Side-chain replacements in a nanobody against a nucleotidyltransferase domain protein

The target is a polymerase beta nucleotidyltransferase domain-containing protein from Coriobacteriia.

Target sequence: MLTIEDIAEALREAVAPYDVRAGYLFGSFARGEEERQSDVDVRLECGHDVNYSDLLSMQELLEERLGRSVEIVTNPPEFMRPAFRKRIQQDEVLLYETA

Starting nanobody, numbered sequentially along the chain: EVQLVESGGGLVQPGGSLRLSCAASGFTFSYYNMGWFRQAPGQEREFVALIRVVFNNTDYSDSAKGRFTISRDNAKNTVYLQMNSLKPEDTGVYFCAADLGGYVRLRPERFDYWGQGTQVTVSS

Here is the predicted structure of the unmutated complex.
């Protein structure tokens, strides 16, 4: 059974080479509603230099480390519709943040 | 009512250029990543270019990189695709698409809105 701590550790490794400033868990794992086959959903706050190739590499490493599908979302909350933003922000668990 | 209306397609010789436009209405354009996809007859729709809401960062397919440029004008609710050095394999219907979620894994079924497409034909 994956734990939030397992996900946080994998995330730290996966994002370490890149300008990722924060990472948040959301979805079923963040709500404690996960099942054995549940996807891991992560929202990342990245700097200007992080491109889609970098994000695909992070996603692949996370899937390898965690043994299940991982979905990464990068749109920041201020660019989301208010209802969607409120739902994500209510559920999010901080996994990673730079100093 | 949401609409994405592509224009600018046509017939062009190899090596030529076209500029596609996609006019959006019915939604808050600035919230959406915008992309271009294309479909040749008998093939699946394939990714061409994406421009994100964050910093207007762009991404391209390997076939588009270096030749195509995506851009957006939020004041006009319009996204553009400048296509240079066109080749016969660029022939197809080009679709504009809008994505709210910002998922890294690009899958056509995750895009919220689609245009009707504009035909691009590259032939001698």
């Amino acid at each position: 059974m994956l734990t939030i701590e397992d996900i946080a550790e994998a995330l730290r490794e996966a994002v370490a080479p890149y300008d990722v400033r924060a990472g948040y868990l959301f979805g079923s794992f963040a709500r404690g509603e996960e099942e054995r086959q549940s996807d891991v959903d992560v929202r990342l706050e990245c700097g200007h230099d992080v491109n889609y190739s970098d994000l695909l590499s992070m996603q692949e490493l996370l899937e390898e480390r965690l043994g299940r599908s991982v979905e990464i979302v990068t749109n920041p909350p201020e660019f989301m519709r208010p209802a969607f933003r409120k739902r994500i922000q209510q559920d999010e668990v901080l996994l990673y943040e730079t100093a | 009512e949401v609409q994405l209306v592509e224009s600018g397609g046509g017939l062009v010789q190899p090596g030529g250029s076209l500029r596609l436009s996609c006019a959006a209405s019915g939604f808050t354009f600035s919230y959406y990543n915008m992309g271009w996809f294309r479909q040749a007859p008998g093939q699946e729709r394939e990714f061409v270019a994406l421009i994100r809401v964050v910093f207007n960062n762009t991404d391209y397919s390997d076939s588009a990189k270096g030749r195509f440029t995506i851009s957006r004008d939020n004041a006009k609710n319009t996204v553009y695709l400048q296509m240079n050095s066109l080749k016969p394999e660029d022939t197809g219907v080009y679709f504009c698409a809008a994505d709210l979620g910002g998922y890294v894994r690009l899958r056509p079924e995750r895009f919220d809105y689609w245009g009707q497409g504009t035909q691009v034909t590259v032939s001698s």

The structures and binding effects described here, however plausible, are computed rather than measured.

Problem 1. The binder's Tyr31, in CDR1, rests against target Phe79, Met80 and Arg81, and its Tyr103, in CDR3, against target Glu71 and Val73. What follows from changing Tyr31 to Ile and Tyr103 to Pro?

Solution. Predicted binding is much weaker, and no reliable complex emerges. Proline may distort CDR3 where it pairs with a target strand, though either replacement could be responsible. The start remains the running best.

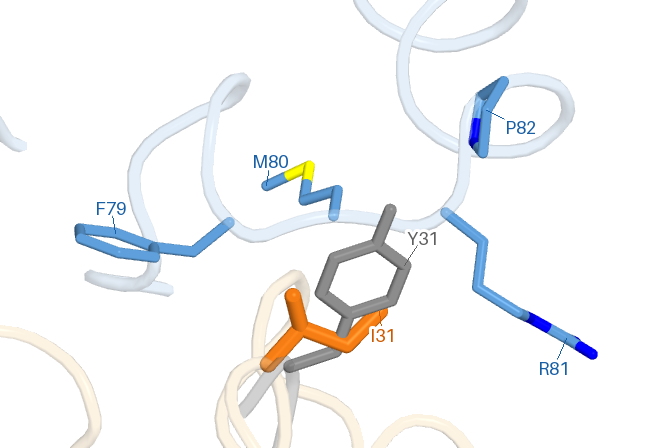
Tyr31 to Ile, laid onto the earlier pose, with the old side chain gray, the new one orange and target Phe79 through Pro82 blue. Only one of the repeated predictions is pictured each time, with dashes for its possible hydrogen bonds; the description keeps to bonds found in a majority of the models.

Problem 2. Binder Val54, in CDR2, touches target Pro76 and Phe79. In CDR3, Arg105 forms salt bridges with target Glu63 and Glu71 and hydrogen bonds with Gln59 and the Val70 backbone. How do Val54 to Phe and Arg105 to Met fare?

Solution. The calculation strongly disfavors them and cannot place the binder with confidence. Removing a positive charge beside two target glutamates is a plausible cause, as is the added bulk in CDR2.

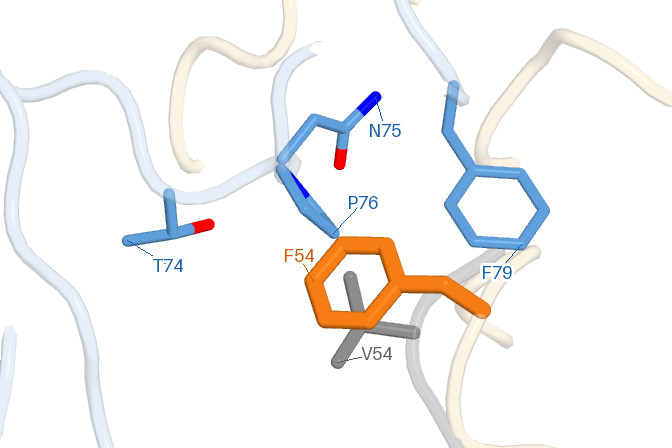
Val54 to Phe beside target Thr74, Asn75, Pro76 and Phe79.

Problem 3. Binder Asn33, in CDR1, only grazes target Asn75, and Arg52, in CDR2, just reaches target Tyr52 and Thr74. What about Asn33 to Gly with Arg52 to Asn?

Solution. This is a poorer predicted binder, with an uncertain pose. Such faint contacts do not explain the loss.

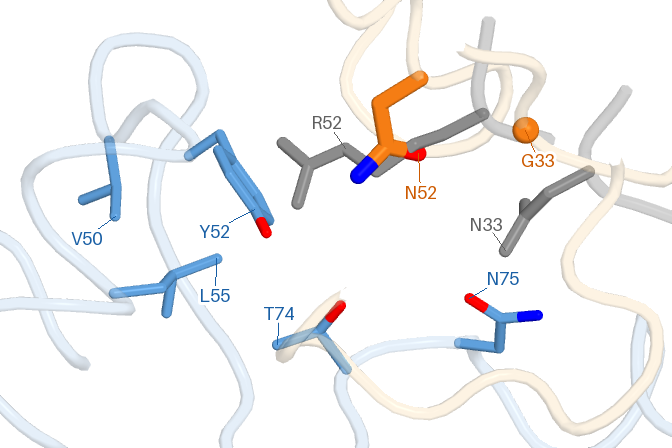
Arg52 to Asn and Asn33 to Gly near target Tyr52, Thr74 and Asn75.

Problem 4. The binder's Tyr103, Arg105 and Arg110 all meet target Glu71, the arginines through salt bridges. What comes of Tyr103 to Phe, Arg105 to Lys and Arg110 to Asn?

Solution. Predicted affinity falls, and the binding mode is unresolved. The lost charge at 110 may matter, but this step cannot separate the three replacements.

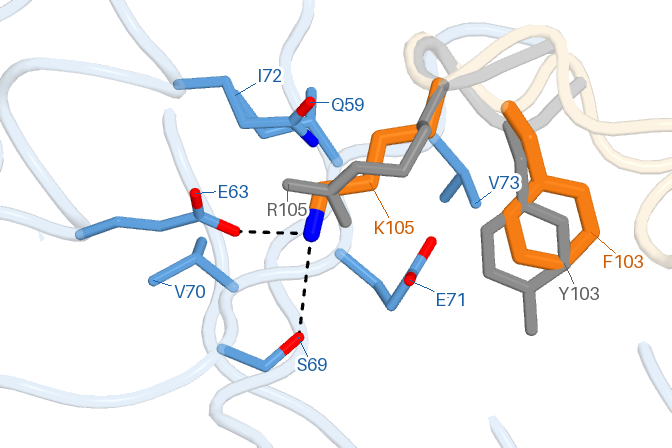
Arg105 to Lys and Tyr103 to Phe near target Gln59, Glu63, Glu71 and Val73.

Problem 5. Binder Tyr103 lies across Glu71 and Val73 of the target strand. What does Tyr103 to His do alone?

Solution. It brings a large predicted loss and leaves no dependable pose. The smaller, more polar ring probably covers target Val73 less well.

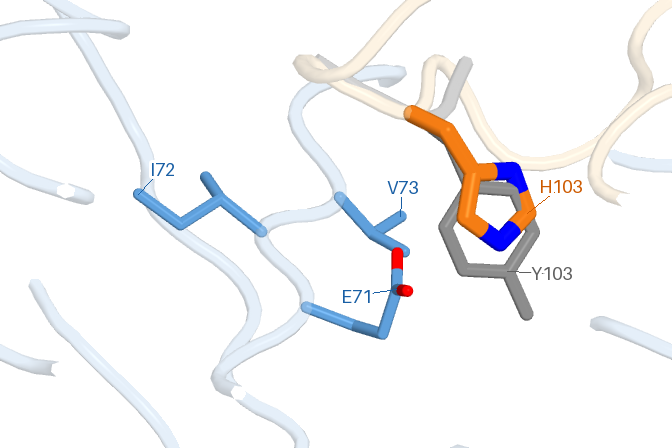
Tyr103 to His over target Glu71, Ile72 and Val73.

Problem 6. In CDR3, Leu100 touches target Arg81 and hydrogen-bonds through its backbone to Asn75, while Gly101 brushes target Val73 and Asn75. How do Leu100 to Arg and Gly101 to Glu compare with the start?

Solution. Predicted binding is stronger, and both enter the running best. Arg100 keeps the Asn75 bond, lies along target Phe79 through Arg81 and bonds to the Phe79 backbone. Glu101 pairs backbones with target Asn75, touches Phe84 and forms a salt bridge with Arg81, which binder Asp112 now also reaches. These additions apparently outweigh losses that include binder Arg105's bridge to target Glu71, though neither replacement can be credited alone.

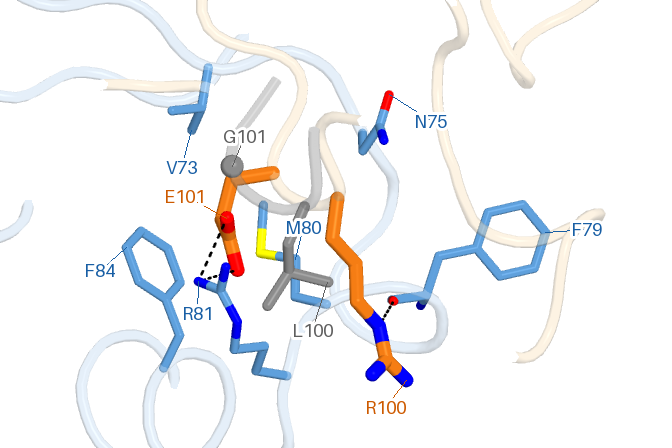
Leu100 to Arg and Gly101 to Glu among target Asn75, Phe79, Arg81 and Phe84.

Problem 7. Binder Asp59, in CDR2, touches target Tyr52 and bonds to its backbone. Val104, in CDR3, contacts target Leu55 and pairs backbones with Ile72. What is the effect of Asp59 to Val and Val104 to Met?

Solution. Predicted affinity falls sharply. Methionine reaches further, to target Tyr52, Leu56 and Gln59, but valine lacks the aspartate's hydrogen bond, and bonds to target Asn75 and His48 disappear. The extra packing may come at the expense of polar fit.

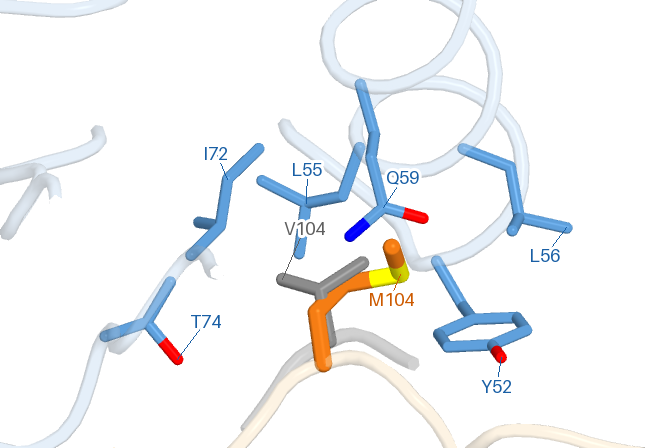
Val104 to Met amid target Tyr52, Leu55, Leu56, Gln59 and Ile72.

Problem 8. Binder Gly102 and Val104 pair backbones with target Thr74 and Ile72 respectively, and binder Arg110 bridges to target Glu71. What happens with Gly102 to His, Val104 to Ile and Arg110 to Tyr?

Solution. The variant is a far poorer predicted binder and has no trustworthy pose. Crowding along the paired strands and removal of the salt bridge are both reasonable explanations.

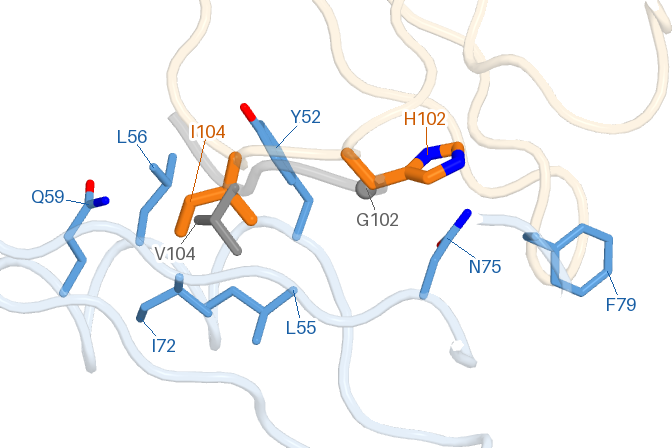
Val104 to Ile and Gly102 to His near target Leu55, Ile72 and Asn75.

Problem 9. In the running best, Tyr31 touches target Phe79, CDR2's Phe55 meets target Gly47 and His48, and Tyr103 covers target Val73. How do Tyr31 to Ile, Phe55 to Leu and Tyr103 to Arg fare?

Solution. They are strongly disfavored by the calculation. Ile31 still reaches target Phe79, but Leu55 and Arg103 make only glancing contact, which suggests that the two lost rings supply useful packing.

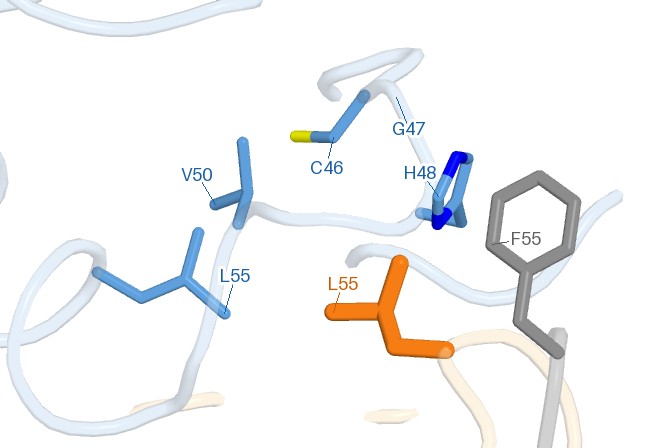
Phe55 to Leu beside target Cys46, Gly47, His48, Val50 and Leu55.

Problem 10. Binder Asn33 bonds to target Asn75, Glu101 engages target Asn75, Arg81 and Phe84, and Tyr103 sits on target Val73. What results from Asn33 to Leu, Glu101 to Gly and Tyr103 to Gly?

Solution. The predicted loss is large, with no settled complex. Two glycines remove contacting side chains and probably loosen CDR3, while leucine cannot form asparagine's side-chain hydrogen bonds.

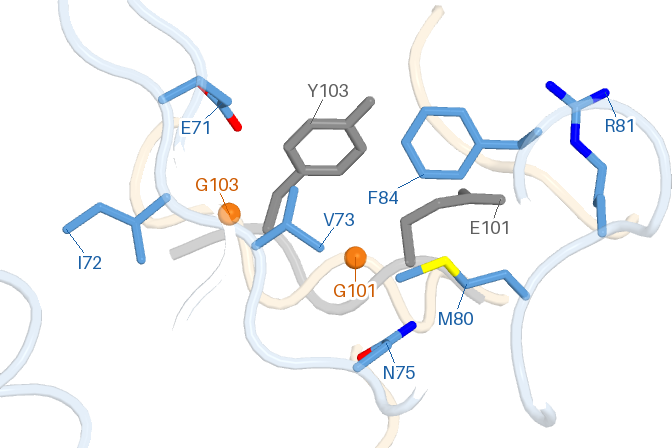
Glu101 to Gly and Tyr103 to Gly near target Val73, Asn75, Arg81 and Phe84.

Problem 11. Binder Gly102 hydrogen-bonds to target Thr74, next to where Tyr103 meets target Val73. What do Gly102 to Arg and Tyr103 to Asn do?

Solution. Predicted binding is far weaker, and the binder's placement is uncertain. Arginine may not fit so near the strand, and asparagine offers little nonpolar surface.

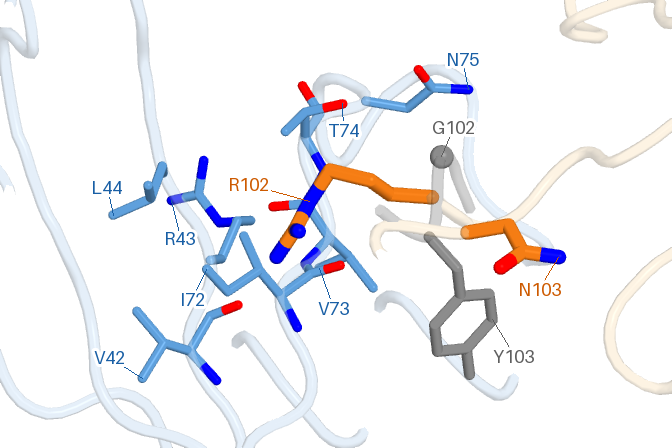
Gly102 to Arg and Tyr103 to Asn, laid onto the earlier pose, near target Ile72 through Asn75.

Problem 12. Asp112, in CDR3, forms a salt bridge with target Arg81. What follows from Asp112 to Glu?

Solution. Predicted affinity rises, and Glu112 joins the running best. It lies against target Arg81 without the salt bridge, while binder Glu101 gains a bond to that arginine's backbone. The longer side chain may help CDR3 settle here, but two hydrogen bonds vanish elsewhere, so the contacts explain the gain only partly.

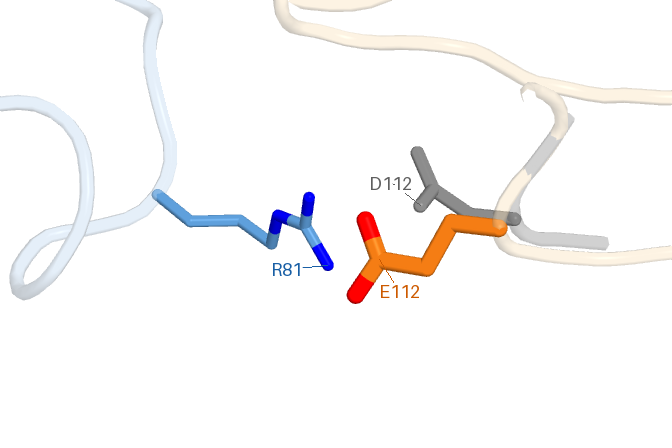
Asp112 to Glu beside target Arg81.

Problem 13. Binder Tyr31 leans on target Phe79, and Gly102 pairs with target Thr74. How do Tyr31 to Trp and Gly102 to Leu perform?

Solution. The result is a much poorer predicted binder. Tryptophan keeps the Phe79 contact, but Leu102 loses the Thr74 bonds and Glu101 its backbone pairing with target Asn75. Leucine probably pushes the backbones apart.

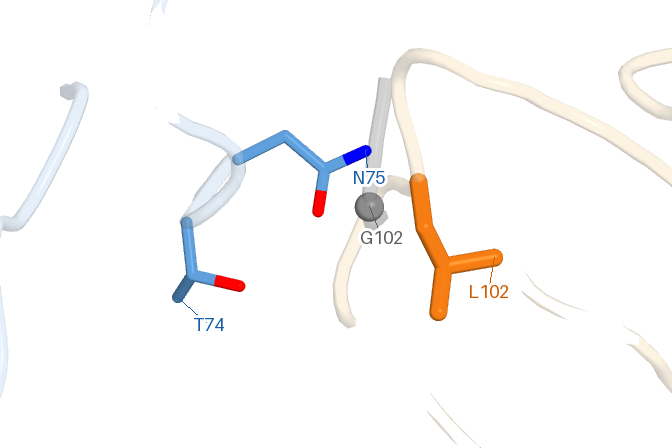
Gly102 to Leu next to target Thr74 and Asn75.

Problem 14. Binder Thr58, in CDR2, has no lasting target contact, Tyr103 touches target Val73, and Arg110 bridges to target Glu71. What comes of Thr58 to Pro, Tyr103 to Phe and Arg110 to Lys?

Solution. The predicted gain is large, and all three are carried forward. Phe103 spans target Glu71, Val73 and Phe84, Lys110 keeps the salt bridge, and Pro58 makes no steady contact. In CDR2, Val54 gains a backbone bond to target His48, and Phe55 reaches target Cys46. A ring without a hydroxyl may suit the largely nonpolar patch, and proline may reshape CDR2. Neither effect is isolated, and Phe103 also appears in the disfavored step 4.

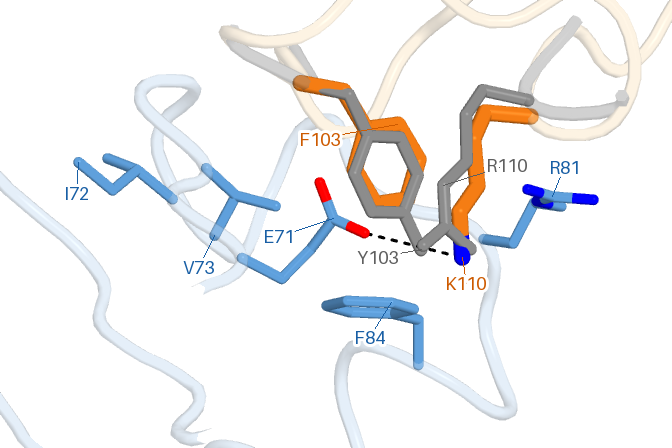
Tyr103 to Phe and Arg110 to Lys near target Glu71, Val73 and Phe84.

Problem 15. Binder Tyr31 and Gly102 still meet target Phe79 and Thr74 respectively. What about Tyr31 to Met with Gly102 to Ser?

Solution. Predicted affinity falls steeply. Met31 retains the Phe79 contact, and Ser102 keeps the backbone pairing while adding bonds to target Asn75. However, binder Glu101 loses its own pairing with Asn75, so even a small side chain may displace the loop.

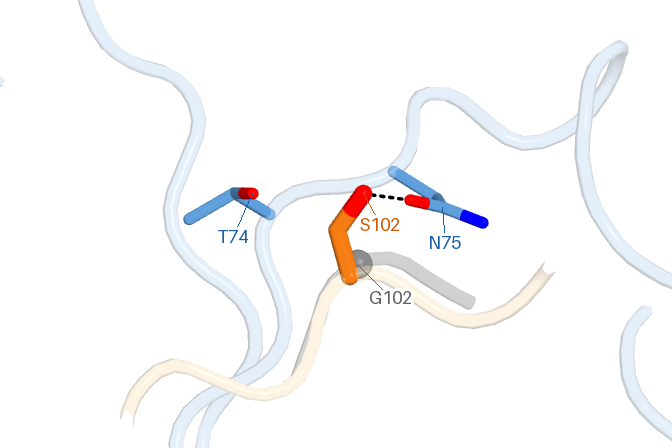
Gly102 to Ser beside target Thr74 and Asn75.

Problem 16. Binder Asn57, in CDR2, skims target Asp49 and Asn51, and Glu112 rests on target Arg81. What is the effect of Asn57 to Arg and Glu112 to Asp?

Solution. The calculation heavily disfavors the pair. Arg57 bonds to the backbones of target His48 and Val50, and Asp112 regains its salt bridge, but binder Val54 and Phe55 lose contacts with the target's Cys46 to Val50 stretch. A shifted CDR2 and the reversal of step 12 may both contribute.

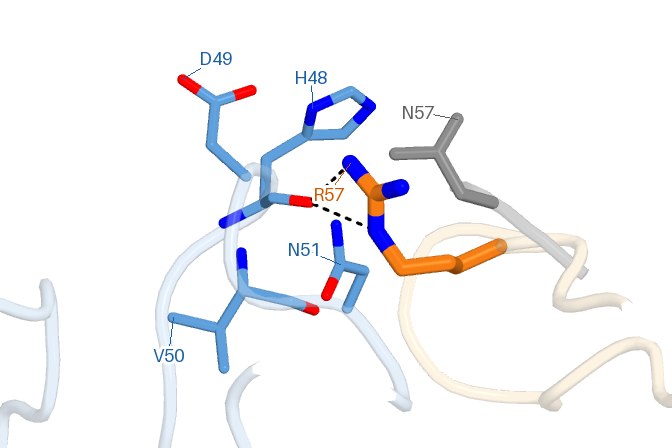
Asn57 to Arg along target His48 through Asn51.

Problem 17. Binder Asn57 sits near target Asp49, and Phe103 covers target Glu71, Val73 and Phe84. How do Asn57 to Asp and Phe103 to Met fare?

Solution. Predicted binding is much weaker. Asp57 puts a negative charge beside target Asp49, and Met103 holds only target Val73. Repulsion and reduced packing are both likely causes.

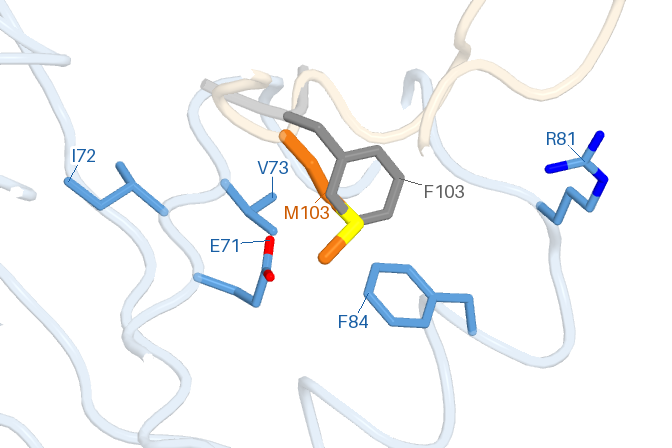
Phe103 to Met near target Glu71, Val73 and Phe84.

The overall best is the design from step 14, a far better predicted binder than the start. It carries Thr58 to Pro, Leu100 to Arg, Gly101 to Glu, Tyr103 to Phe, Arg110 to Lys and Asp112 to Glu.

Final sequence: EVQLVESGGGLVQPGGSLRLSCAASGFTFSYYNMGWFRQAPGQEREFVALIRVVFNNPDYSDSAKGRFTISRDNAKNTVYLQMNSLKPEDTGVYFCAADREGFVRLRPEKFEYWGQGTQVTVSS

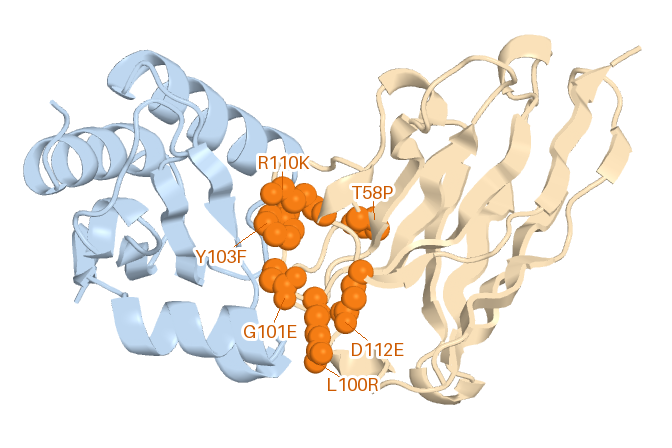
The final complex, with the target pale blue, the binder pale orange and side chains that differ from the start as orange spheres.

The predictions favor a binder whose CDR3 backbone pairs with target Ile72 through Asn75, with glycine at 102, a phenyl ring at 103 and a compact valine at 104. They favor matching charges on either side: binder Glu101 and Glu112 around target Arg81, and positive residues at 105, 107 and 110 facing target Glu63 and Glu71. Binder Arg100 and Tyr31 cover target Phe79, while an aromatic residue at binder position 55 fits beside target Cys46 and His48.

Most of these preferences rest on combined replacements. With that caution, the predictions argue against any side chain at binder position 102, a small, strongly polar or flexible residue at 103, a charge at 57, and the removal of positive charge at 105 or 110. They also disfavor added contacts that cost the backbone pairing with target Asn75.